The binder, an antibody Fv, covered a patch of loop, strand and helix on a DUF3850 domain-containing protein from Acetobacteraceae. All structures and binding effects described here were computed, not measured.

Target sequence, possibly one domain of the protein: MRATHELKVSPVYYGSLVDRTKTAEVRLNDRCYQVGDICVLRPYNKSLGFLSEGIVREITHILYHQEFEGLAPNYVMLSFGAAP

Starting binder: VH: QVHLEESGGGLVKPGGSLRLSCVASGFTFSPSEMSWIRQAPGKGLEWLSYIDPYGSSTSNADSMKGRFTISRDNARSSLYLQVHSLRVEDTAVYYCARGTYDYEDHVPYITHWGQGTLVTVSS VL: QSALTQPPSASGTPGQRVTISCSGSSSNNNVLVVHWYQQLPGTAPKLLIYSFIDRPSGVPDRFSGSRSGTSASLAISGLRSEDEADYYCAAYVGPTRGLVFGTGTKVTVL

Structure prediction before any mutation:
């Protein structure tokens, strides 16, 4: 069953996510992400909330902290492709 | 009390060079991102150069590439700007600036400015 | 990259509200987070507002920031003679280009 996640992203990185020069996010695995899940990536400011409706991406790969020492415990790297 | 004190300005002929210095106190210098910003007389603010805490990554405004070199000495809590091939349009007050960012949003901004050092380029 | 655009001047009488716009900070592909700096005559700039609306300690609450559409704004309520200064918006545009400052607005208290 494919899940949809609404994710807050830094405005600093949002433009690169839009134009796909940035295709990954590192996050605490607090949502049980799975390959094929949909992410709505929205630029967020703590004082104003969401700054736009964001963009939609599909998780195409997950790197788990057990596979790579550089990730903190319970962190994952989510790789994104185009949404269906 | 955060304090940034610039020095090394003065009168220089076109084509000359200067080394600007900034001594920091009242905060832990080594983890801070630092910048140089200038302001020509009666004009606005222009960011010139940025250096990361370790001196491993630097950025310069496009118009300044090749003439300005930023560096730091963390043991002396000091920031430097080496300026070459000075032109009359480089006449400005040069500000040392401490950067930080909103930890949650990771958005950089300048938190503290020195009082500036005047560079006058005149034949 | 061109500077963020501000009106060259703004004025008011004591007690009035003055608003300064900063345009060029947002598009469909980018959202630049705006900061504001105050420069009193003969002095260095000082941080006034960061991240659109946040006030550092020591800045009076009569200074406020806001965002509307593709623009950011600074408002000065209860205008005082000591508010006569130049005001600059700024935004971080990335590690290669650093900060971009607005064109500046001179506020005059009449």
């Amino acid at each position: 069953m494919r899940a949809t996640h609404e994710l807050k992203v830094s405005p600093v990185y949002y433009g690169s996510l839009v134009d796909r020069t940035k295709t990954a996010e590192v996050r605490l695995n607090d949502r049980c992400y799975q390959v094929g899940d949909i992410c709505v990536l929205r630029p967020y400011n703590k004082s104003l909330g969401f700054l736009s409706e964001g963009i939609v991406r599909e998780i195409t790969h997950i790197l788990y902290h057990q596979e790579f020492e550089g990730l903190a415990p319970n962190y994952v790297m989510l790789s994104f492709g185009a949404a269906p | 009390q955060v304090h940034l004190e610039e020095s090394g300005g003065g009168l220089v002929k076109p084509g000359g060079s200067l080394r600007l210095s900034c001594v920091a106190s009242g905060f832990t210098f080594s983890p801070s991102e630092m910048s140089w910003i200038r302001q020509a007389p009666g004009k606005g603010l222009e960011w010139l150069s940025y250096i990361d805490p370790y001196g491993s990554s630097t950025s310069n405004a496009d118009s300044m590439k090749g003439r300005f070199t930023i560096s730091r000495d963390n043991a002396r809590s000091s920031l430097y700007l080496q300026v070459h091939s000075l032109r009359v349009e480089d006449t400005a007050v040069y500000y040392c600036a401490r950067g930080t960012y909103d930890y949650e949003d990771h958005v950089p901004y300048i938190t503290h400015w020195g009082q500036g050092t005047l560079v006058t380029v005149s034949s | 990259q061109s500077a963020l655009t501000q009106p060259p001047s703004a004025s008011g009488t004591p007690g009035q509200r003055v608003t300064i716009s900063c345009s060029g900070s947002s598009s469909n592909n980018n959202v630049l987070v705006v900061h504001w700096y105050q420069q009193l005559p003969g002095t260095a700039p000082k941080l006034l507002i960061y991240s659109f609306i946040d006030r550092p300690s020591g800045v009076p609450d009569r200074f406020s920031g806001s965002r509307s559409g593709t623009s950011a704004s600074l408002a000065i309520s209860g205008l005082r003679s000591e508010d006569e200064a130049d005001y600059y918006c700024a935004a971080y545009v990335g590690p290669t280009r650093g900060l971009v400052f607005g064109t500046g607005t001179k506020v005059t208290v009449l």

Binder residues carry H: for the heavy chain or L: for the light chain, and target residues have no prefix. Numbering is sequential along each chain. At the start, CDR-H3 met S10, V12, N45 and K46, while the light chain lay against P11, V12, Y14, V18, S47, L48 and L51. Each round was compared with the parent sequence, the best design up to that point.

## Round 1

Were the binder to take on D to Q at position H:102 and V to A at position H:107, the predicted result would be a large loss of binding. In the parent, H:D102 formed a salt bridge with K46 and H:V107 rested on V12. The variant could not be placed reliably on the target. Glutamine lacks the charge and alanine has less reach, so either change could have contributed. Both were dropped.

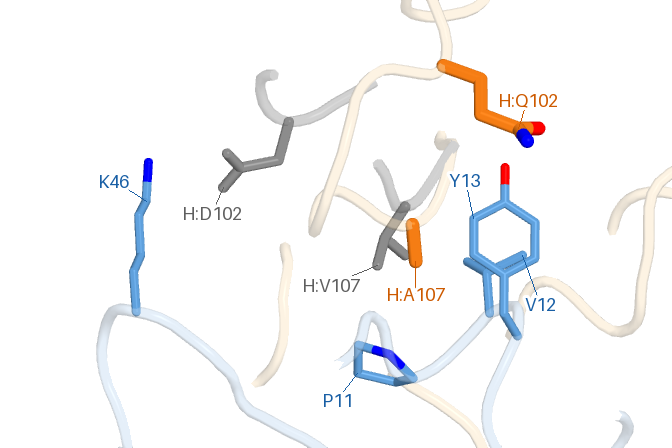
D to Q at H:102 and V to A at H:107, overlaid on the parent's pose near V12 and K46, with old side chains gray, new ones orange and target residues blue. In every panel, a dashed line is a polar contact in that particular model; a bond that most other predictions lack is treated as absent in the text.

## Round 2

With D to F at position H:105 and I to L at position L:53 in place, predicted binding fell sharply. H:D105 had hydrogen-bonded to N45 and the backbone of K46, and through its own backbone to S10. L:I53 had lain against S47 and L48. No dependable binding pose emerged, and the parent was kept. A phenyl ring cannot replace a carboxylate's hydrogen bonds, which made H:105 the likelier cause.

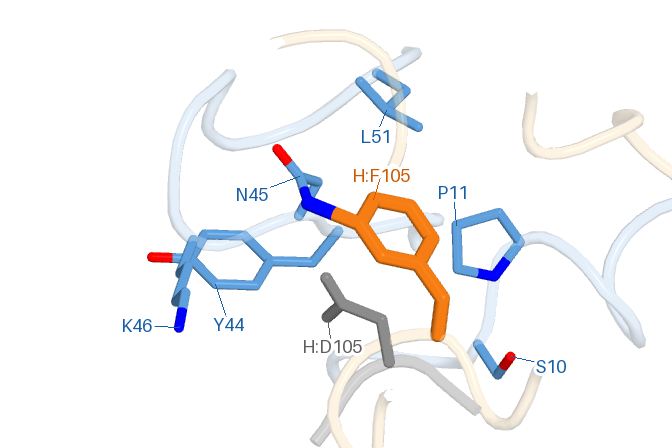
D to F at H:105, with S10, Y44, N45 and K46.

## Round 3

This round paired D to L at position H:105 with I to L at position L:53. The predicted outcome was a large loss of affinity. The pose was again uncertain, and the parent stood. Leucine is smaller than phenylalanine but equally unable to bond with N45 through its side chain, suggesting that bulk was not the whole problem. The repeated change at L:53 could also have been responsible.

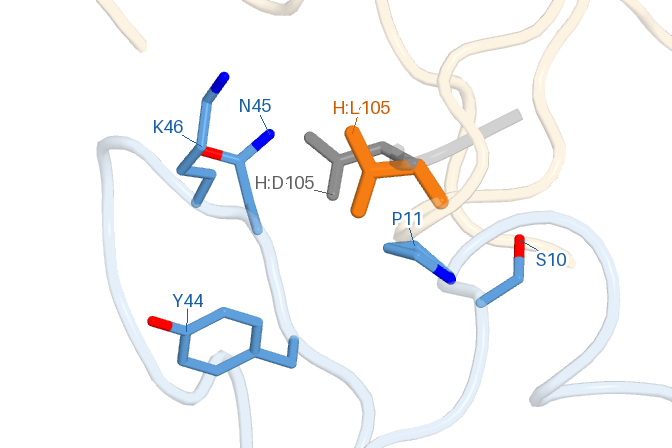
D to L at H:105, with S10, N45 and K46.

## Round 4

Taken together, D to S at position H:105, F to W at position L:52 and I to F at position L:53 appeared to disfavor binding strongly in the prediction. The model found no convincing placement, and none was kept. Serine is polar, but shorter than aspartate and uncharged. The larger rings may also have crowded the patch where L:F52 had touched L48 and L51, and L:I53 had touched S47 and L48.

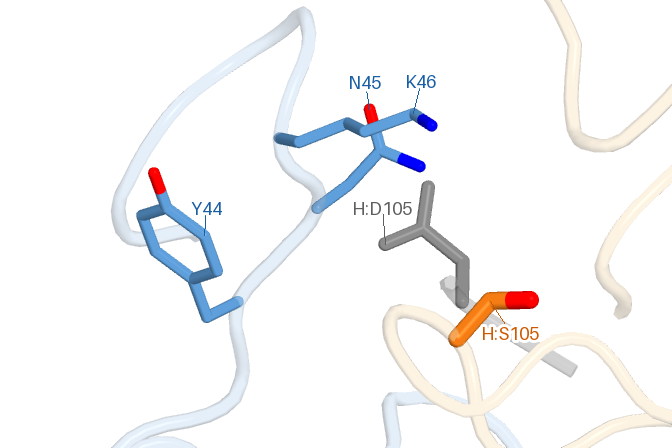
D to S at H:105, with Y44, N45 and K46.

## Round 5

Were the binder to carry E to I at position H:33 and D to K at position L:54, a large loss of binding would be expected. H:E33 had made no lasting target contact, whereas L:D54 had hydrogen-bonded to S47. The variant's position was unresolved, and it was discarded. Together the changes removed negative charge and added positive charge, which may have suited a surface bearing K46 poorly.

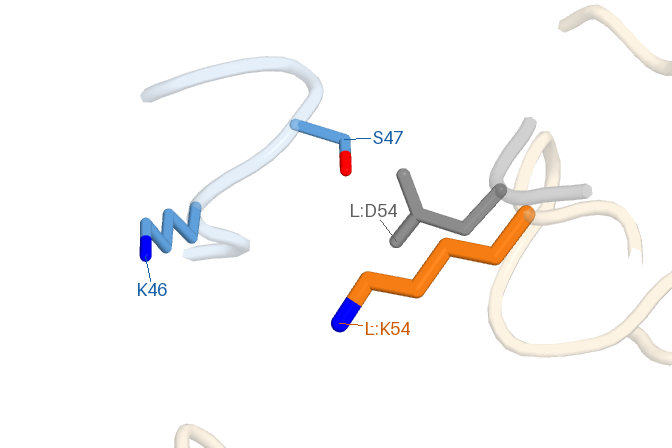
D to K at L:54, with K46 and S47.

## Round 6

With N to G at position L:29, V to I at position L:33 and F to Y at position L:52, modelled binding dropped steeply. The original residues had contacted V18, P11 and the L48/L51 patch, respectively. Without a trustworthy pose, the cause could not be assigned, though glycine gave up a side chain and tyrosine brought a hydroxyl to a leucine-rich spot. The starting design remained the parent.

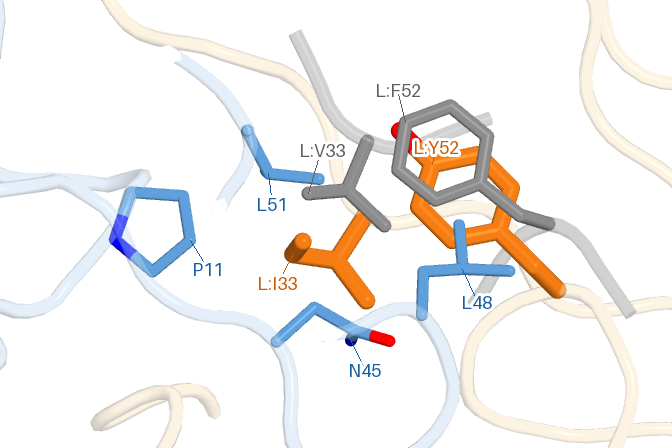
V to I at L:33 and F to Y at L:52, with P11, N45, L48 and L51.

## Round 7

The changes were Y to F at position H:103 and D to Q at position L:54. The predicted outcome was a gain of affinity. H:103 had no stable target contact before or after. L:Q54 preserved the hydrogen bond to S47, so that bond did not require a charge. Nearby, L:S51 gained hydrogen bonds to N45 and S47, perhaps because the longer, neutral amide let CDR-L2 settle differently. Both changes entered the parent sequence.

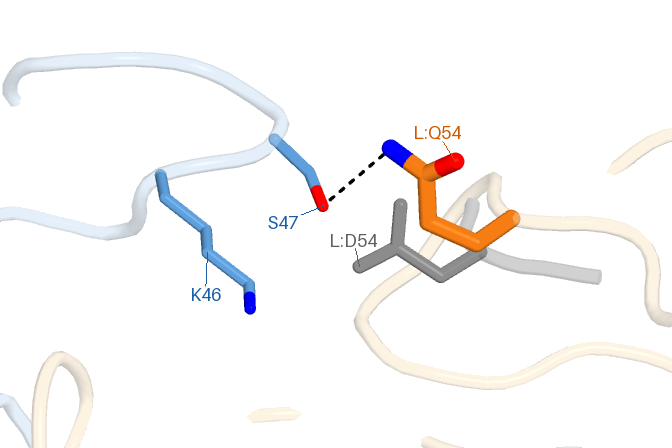
D to Q at L:54, with K46 and S47.

## Round 8

As a set, H to Q at position H:106, P to L at position H:108 and V to Y at position L:31 were predicted to favor binding. H:Q106 hydrogen-bonded to S10, where histidine had made no consistent contact. H:108 stayed out of the interface. L:V31 had touched P11, P43 and L51, while the larger tyrosine spread over Y14, L51 and S52.

Elsewhere, H:E104 came against K46, H:D105 against N45 and L:P95 against Y13, although L:N29 left V18 and L:Y92 left V12. The new hydrogen bond and the broad ring both plausibly helped. All three changes were carried forward.

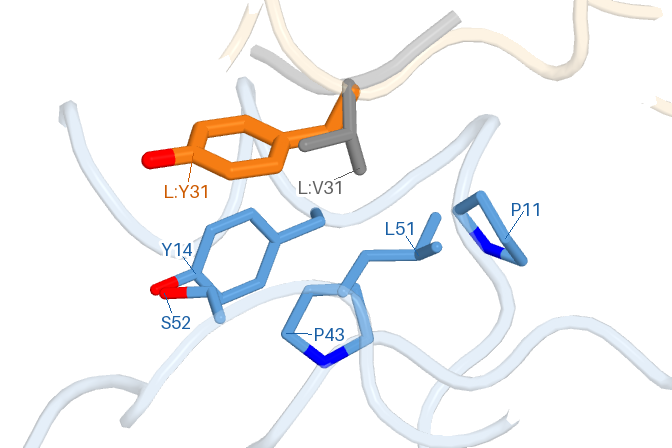
V to Y at L:31, with P11, Y14, P43, L51 and S52.

## Round 9

Were V to N at position L:33 and F to V at position L:52 introduced, the computed result would be a large loss of binding. L:N33 exchanged valine's contact with P11 for a hydrogen bond to N45. L:V52 reached only L48, where phenylalanine had also covered N45 and L51. H:D105 lost its hold on N45 and L:S51 lost a hydrogen bond to S47, while H:E104 gained a salt bridge with K46. The new polar contacts apparently did not make up for these losses, and the parent stayed.

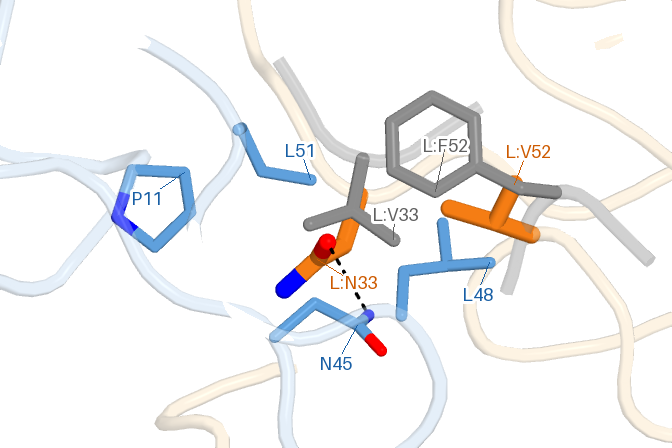
V to N at L:33 and F to V at L:52, with P11, N45, L48 and L51.

## Round 10

With T to A at position H:58 and P to G at position L:95, predicted binding stayed about level. Neither residue at H:58 engaged the target. Glycine gave up proline's contact with Y13, and H:D105 sat less closely against N45, suggesting that these contacts added little. The changes were not adopted.

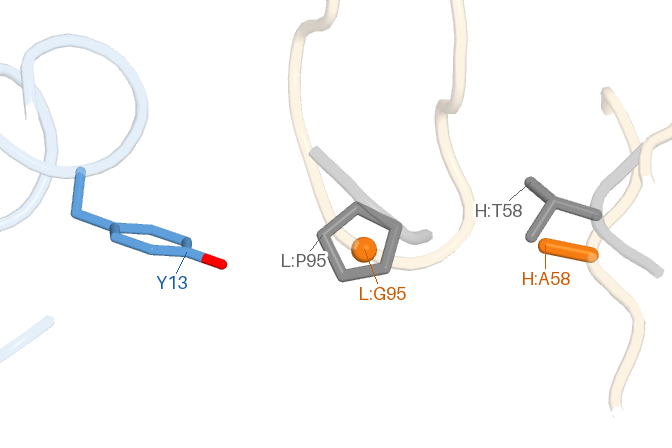
P to G at L:95 and T to A at H:58, with Y13.

## Round 11

This round combined N to K at position L:28 and N to I at position L:29. The predicted outcome was a gain of affinity. L:N28 had touched G15 and hydrogen-bonded to D19. Lysine lay along G15 and S16 and formed a salt bridge with D19, a natural fit for a long, positive side chain beside an acidic helix residue. L:29 had no regular contact in either form. L:L32 picked up V12, and L:P95 lost its packing on Y13. The salt bridge was the likeliest explanation, though it was not tested alone. Both changes joined the parent.

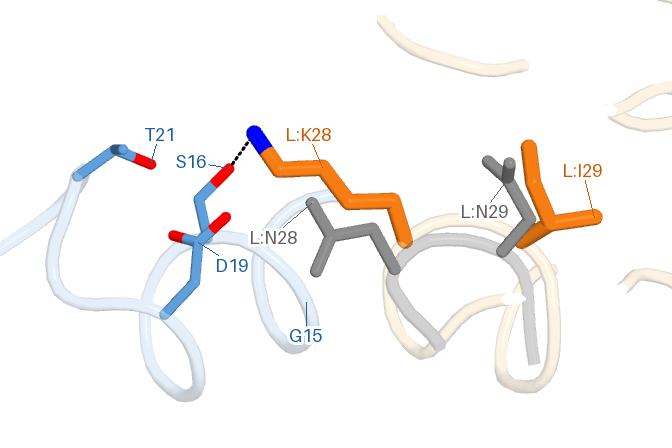
N to K at L:28 and N to I at L:29, with G15, S16, D19 and T21.

## Round 12

In combination, L to V at position L:32, I to H at position L:53 and P to Y at position L:95 were predicted to disfavor binding strongly. The shorter L:V32 lost V12 and only grazed P11. L:H53 still lay against S47 and L48 and added a hydrogen bond to the S47 backbone. Tyrosine at L:95 lost proline's faint contact with Y13, and L:K28 came away from G15. Looser CDR-L1 packing may have contributed, but the contacts did not fully explain so large a drop. The parent was retained.

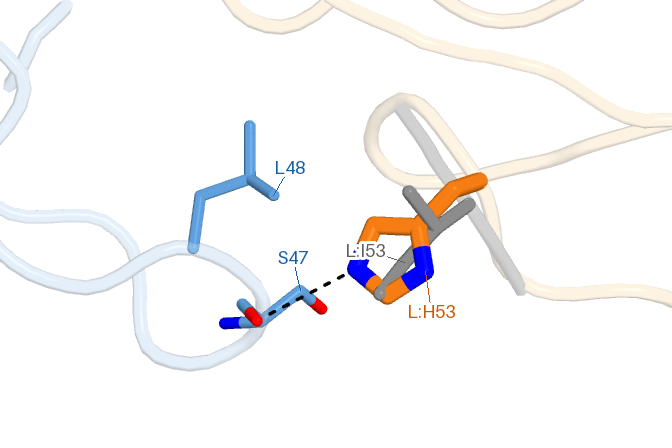
I to H at L:53, with S47 and L48.

## Round 13

Were the binder to take on V to D at position H:107, V to I at position L:33 and G to S at position L:98, the predicted result would be improved binding. H:D107 lay against V12, which valine had no longer been reaching steadily. L:I33 kept P11 and traded N45 for V12, a good match for a larger aliphatic group. L:98 remained uninvolved.

H:D105 regained its backbone hydrogen bond to S10, H:Q106 reached Y13 and L:Y31 reached P43. Hydrogen bonds from H:Q106 to S10 and L:R67 to the L51 backbone were lost. Better coverage of V12 may have helped, though the contacts did not show why an acid suited that spot. All three changes were kept, which suggested that isoleucine at L:33 was not itself the problem in round 6.

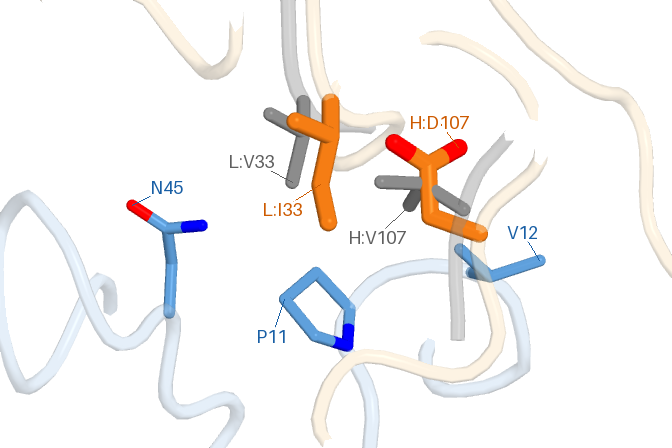
V to I at L:33 and V to D at H:107, with P11, V12 and N45.

## Round 14

With D to T at position H:107 and Y to L at position L:92, predicted binding fell. Both parent residues had rested on V12. Threonine lost the contact and leucine only brushed it. H:D105 also lost its backbone bond to S10, H:Q106 left Y13 and L:Y31 left P43. An H:E104 salt bridge with K46, an H:Q106 bond to S10 and an L:I33 contact with N45 appeared, but seemingly did not compensate for uncovering V12. Neither change was kept.

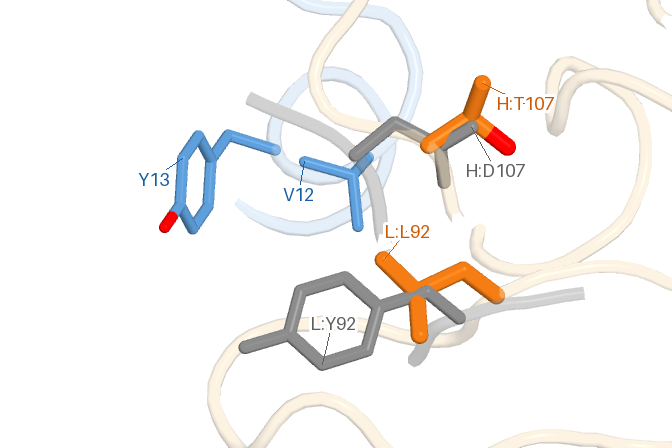
Y to L at L:92 and D to T at H:107, with V12 and Y13.

## Round 15

The changes were F to Y at position L:52 and Y to S at position L:92. The predicted outcome was a large loss of affinity. L:Y52 kept phenylalanine's contacts with N45, L48 and L51, but the small L:S92 scarcely reached V12. L:I33 also lost V12, and L:Y31 lost L51. H:Q106 swapped packing for a hydrogen bond at S10, and L:R67 regained its bond to the L51 backbone. Poorer nonpolar coverage was the probable cause, although the hydroxyl at L:52, also present in round 6, could not be ruled out. The parent stood.

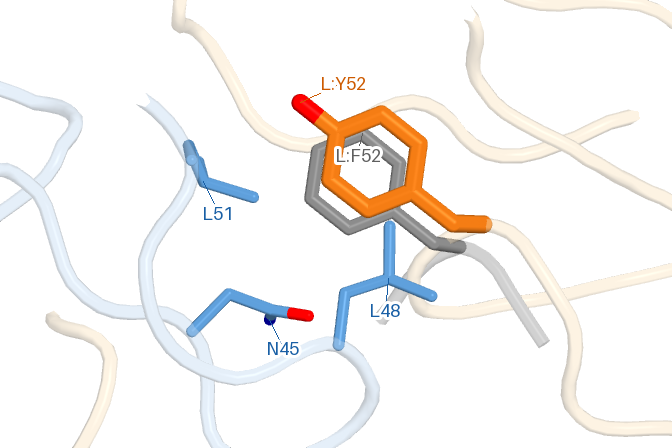
F to Y at L:52, with N45, L48 and L51.

## What the predictions favored

The best design came from round 13 and included the changes from rounds 7, 8 and 11. It had a confidently modelled interface and was predicted to bind far better than the start.

Final binder: VH: QVHLEESGGGLVKPGGSLRLSCVASGFTFSPSEMSWIRQAPGKGLEWLSYIDPYGSSTSNADSMKGRFTISRDNARSSLYLQVHSLRVEDTAVYYCARGTYDFEDQDLYITHWGQGTLVTVSS VL: QSALTQPPSASGTPGQRVTISCSGSSSKINYLIVHWYQQLPGTAPKLLIYSFIQRPSGVPDRFSGSRSGTSASLAISGLRSEDEADYYCAAYVGPTRSLVFGTGTKVTVL

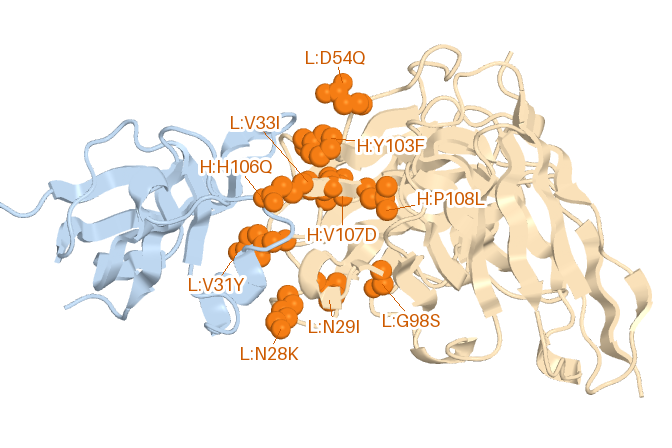
The whole final complex, with the target pale blue, the binder pale orange and side chains that differ from the start as orange spheres.

Since changes always came in groups, preferences at single positions were inferences. The predictions favored charge complementarity: aspartate at H:102 against K46, aspartate at H:105 bonding to N45 and the K46 backbone, and lysine at L:28 against D19. Neutral polar side chains suited the rim, with L:S51 and L:Q54 bonding to S47 and H:Q106 beside S10 and Y13.

They also favored well-covered nonpolar patches. L:L32, L:I33, L:Y92 and H:D107 surrounded V12, with L:I33 also on P11. The L48/L51 patch took L:F52, L:I53 and the framework residue L:R67, while the ring of L:Y31 extended from L51 to Y14 and P43.

The predictions argued against removing the aspartates at H:102 or H:105, placing lysine at L:54, replacing L:F52 or L:I53, shrinking L:32 or L:92, and trading nonpolar packing for a new hydrogen bond.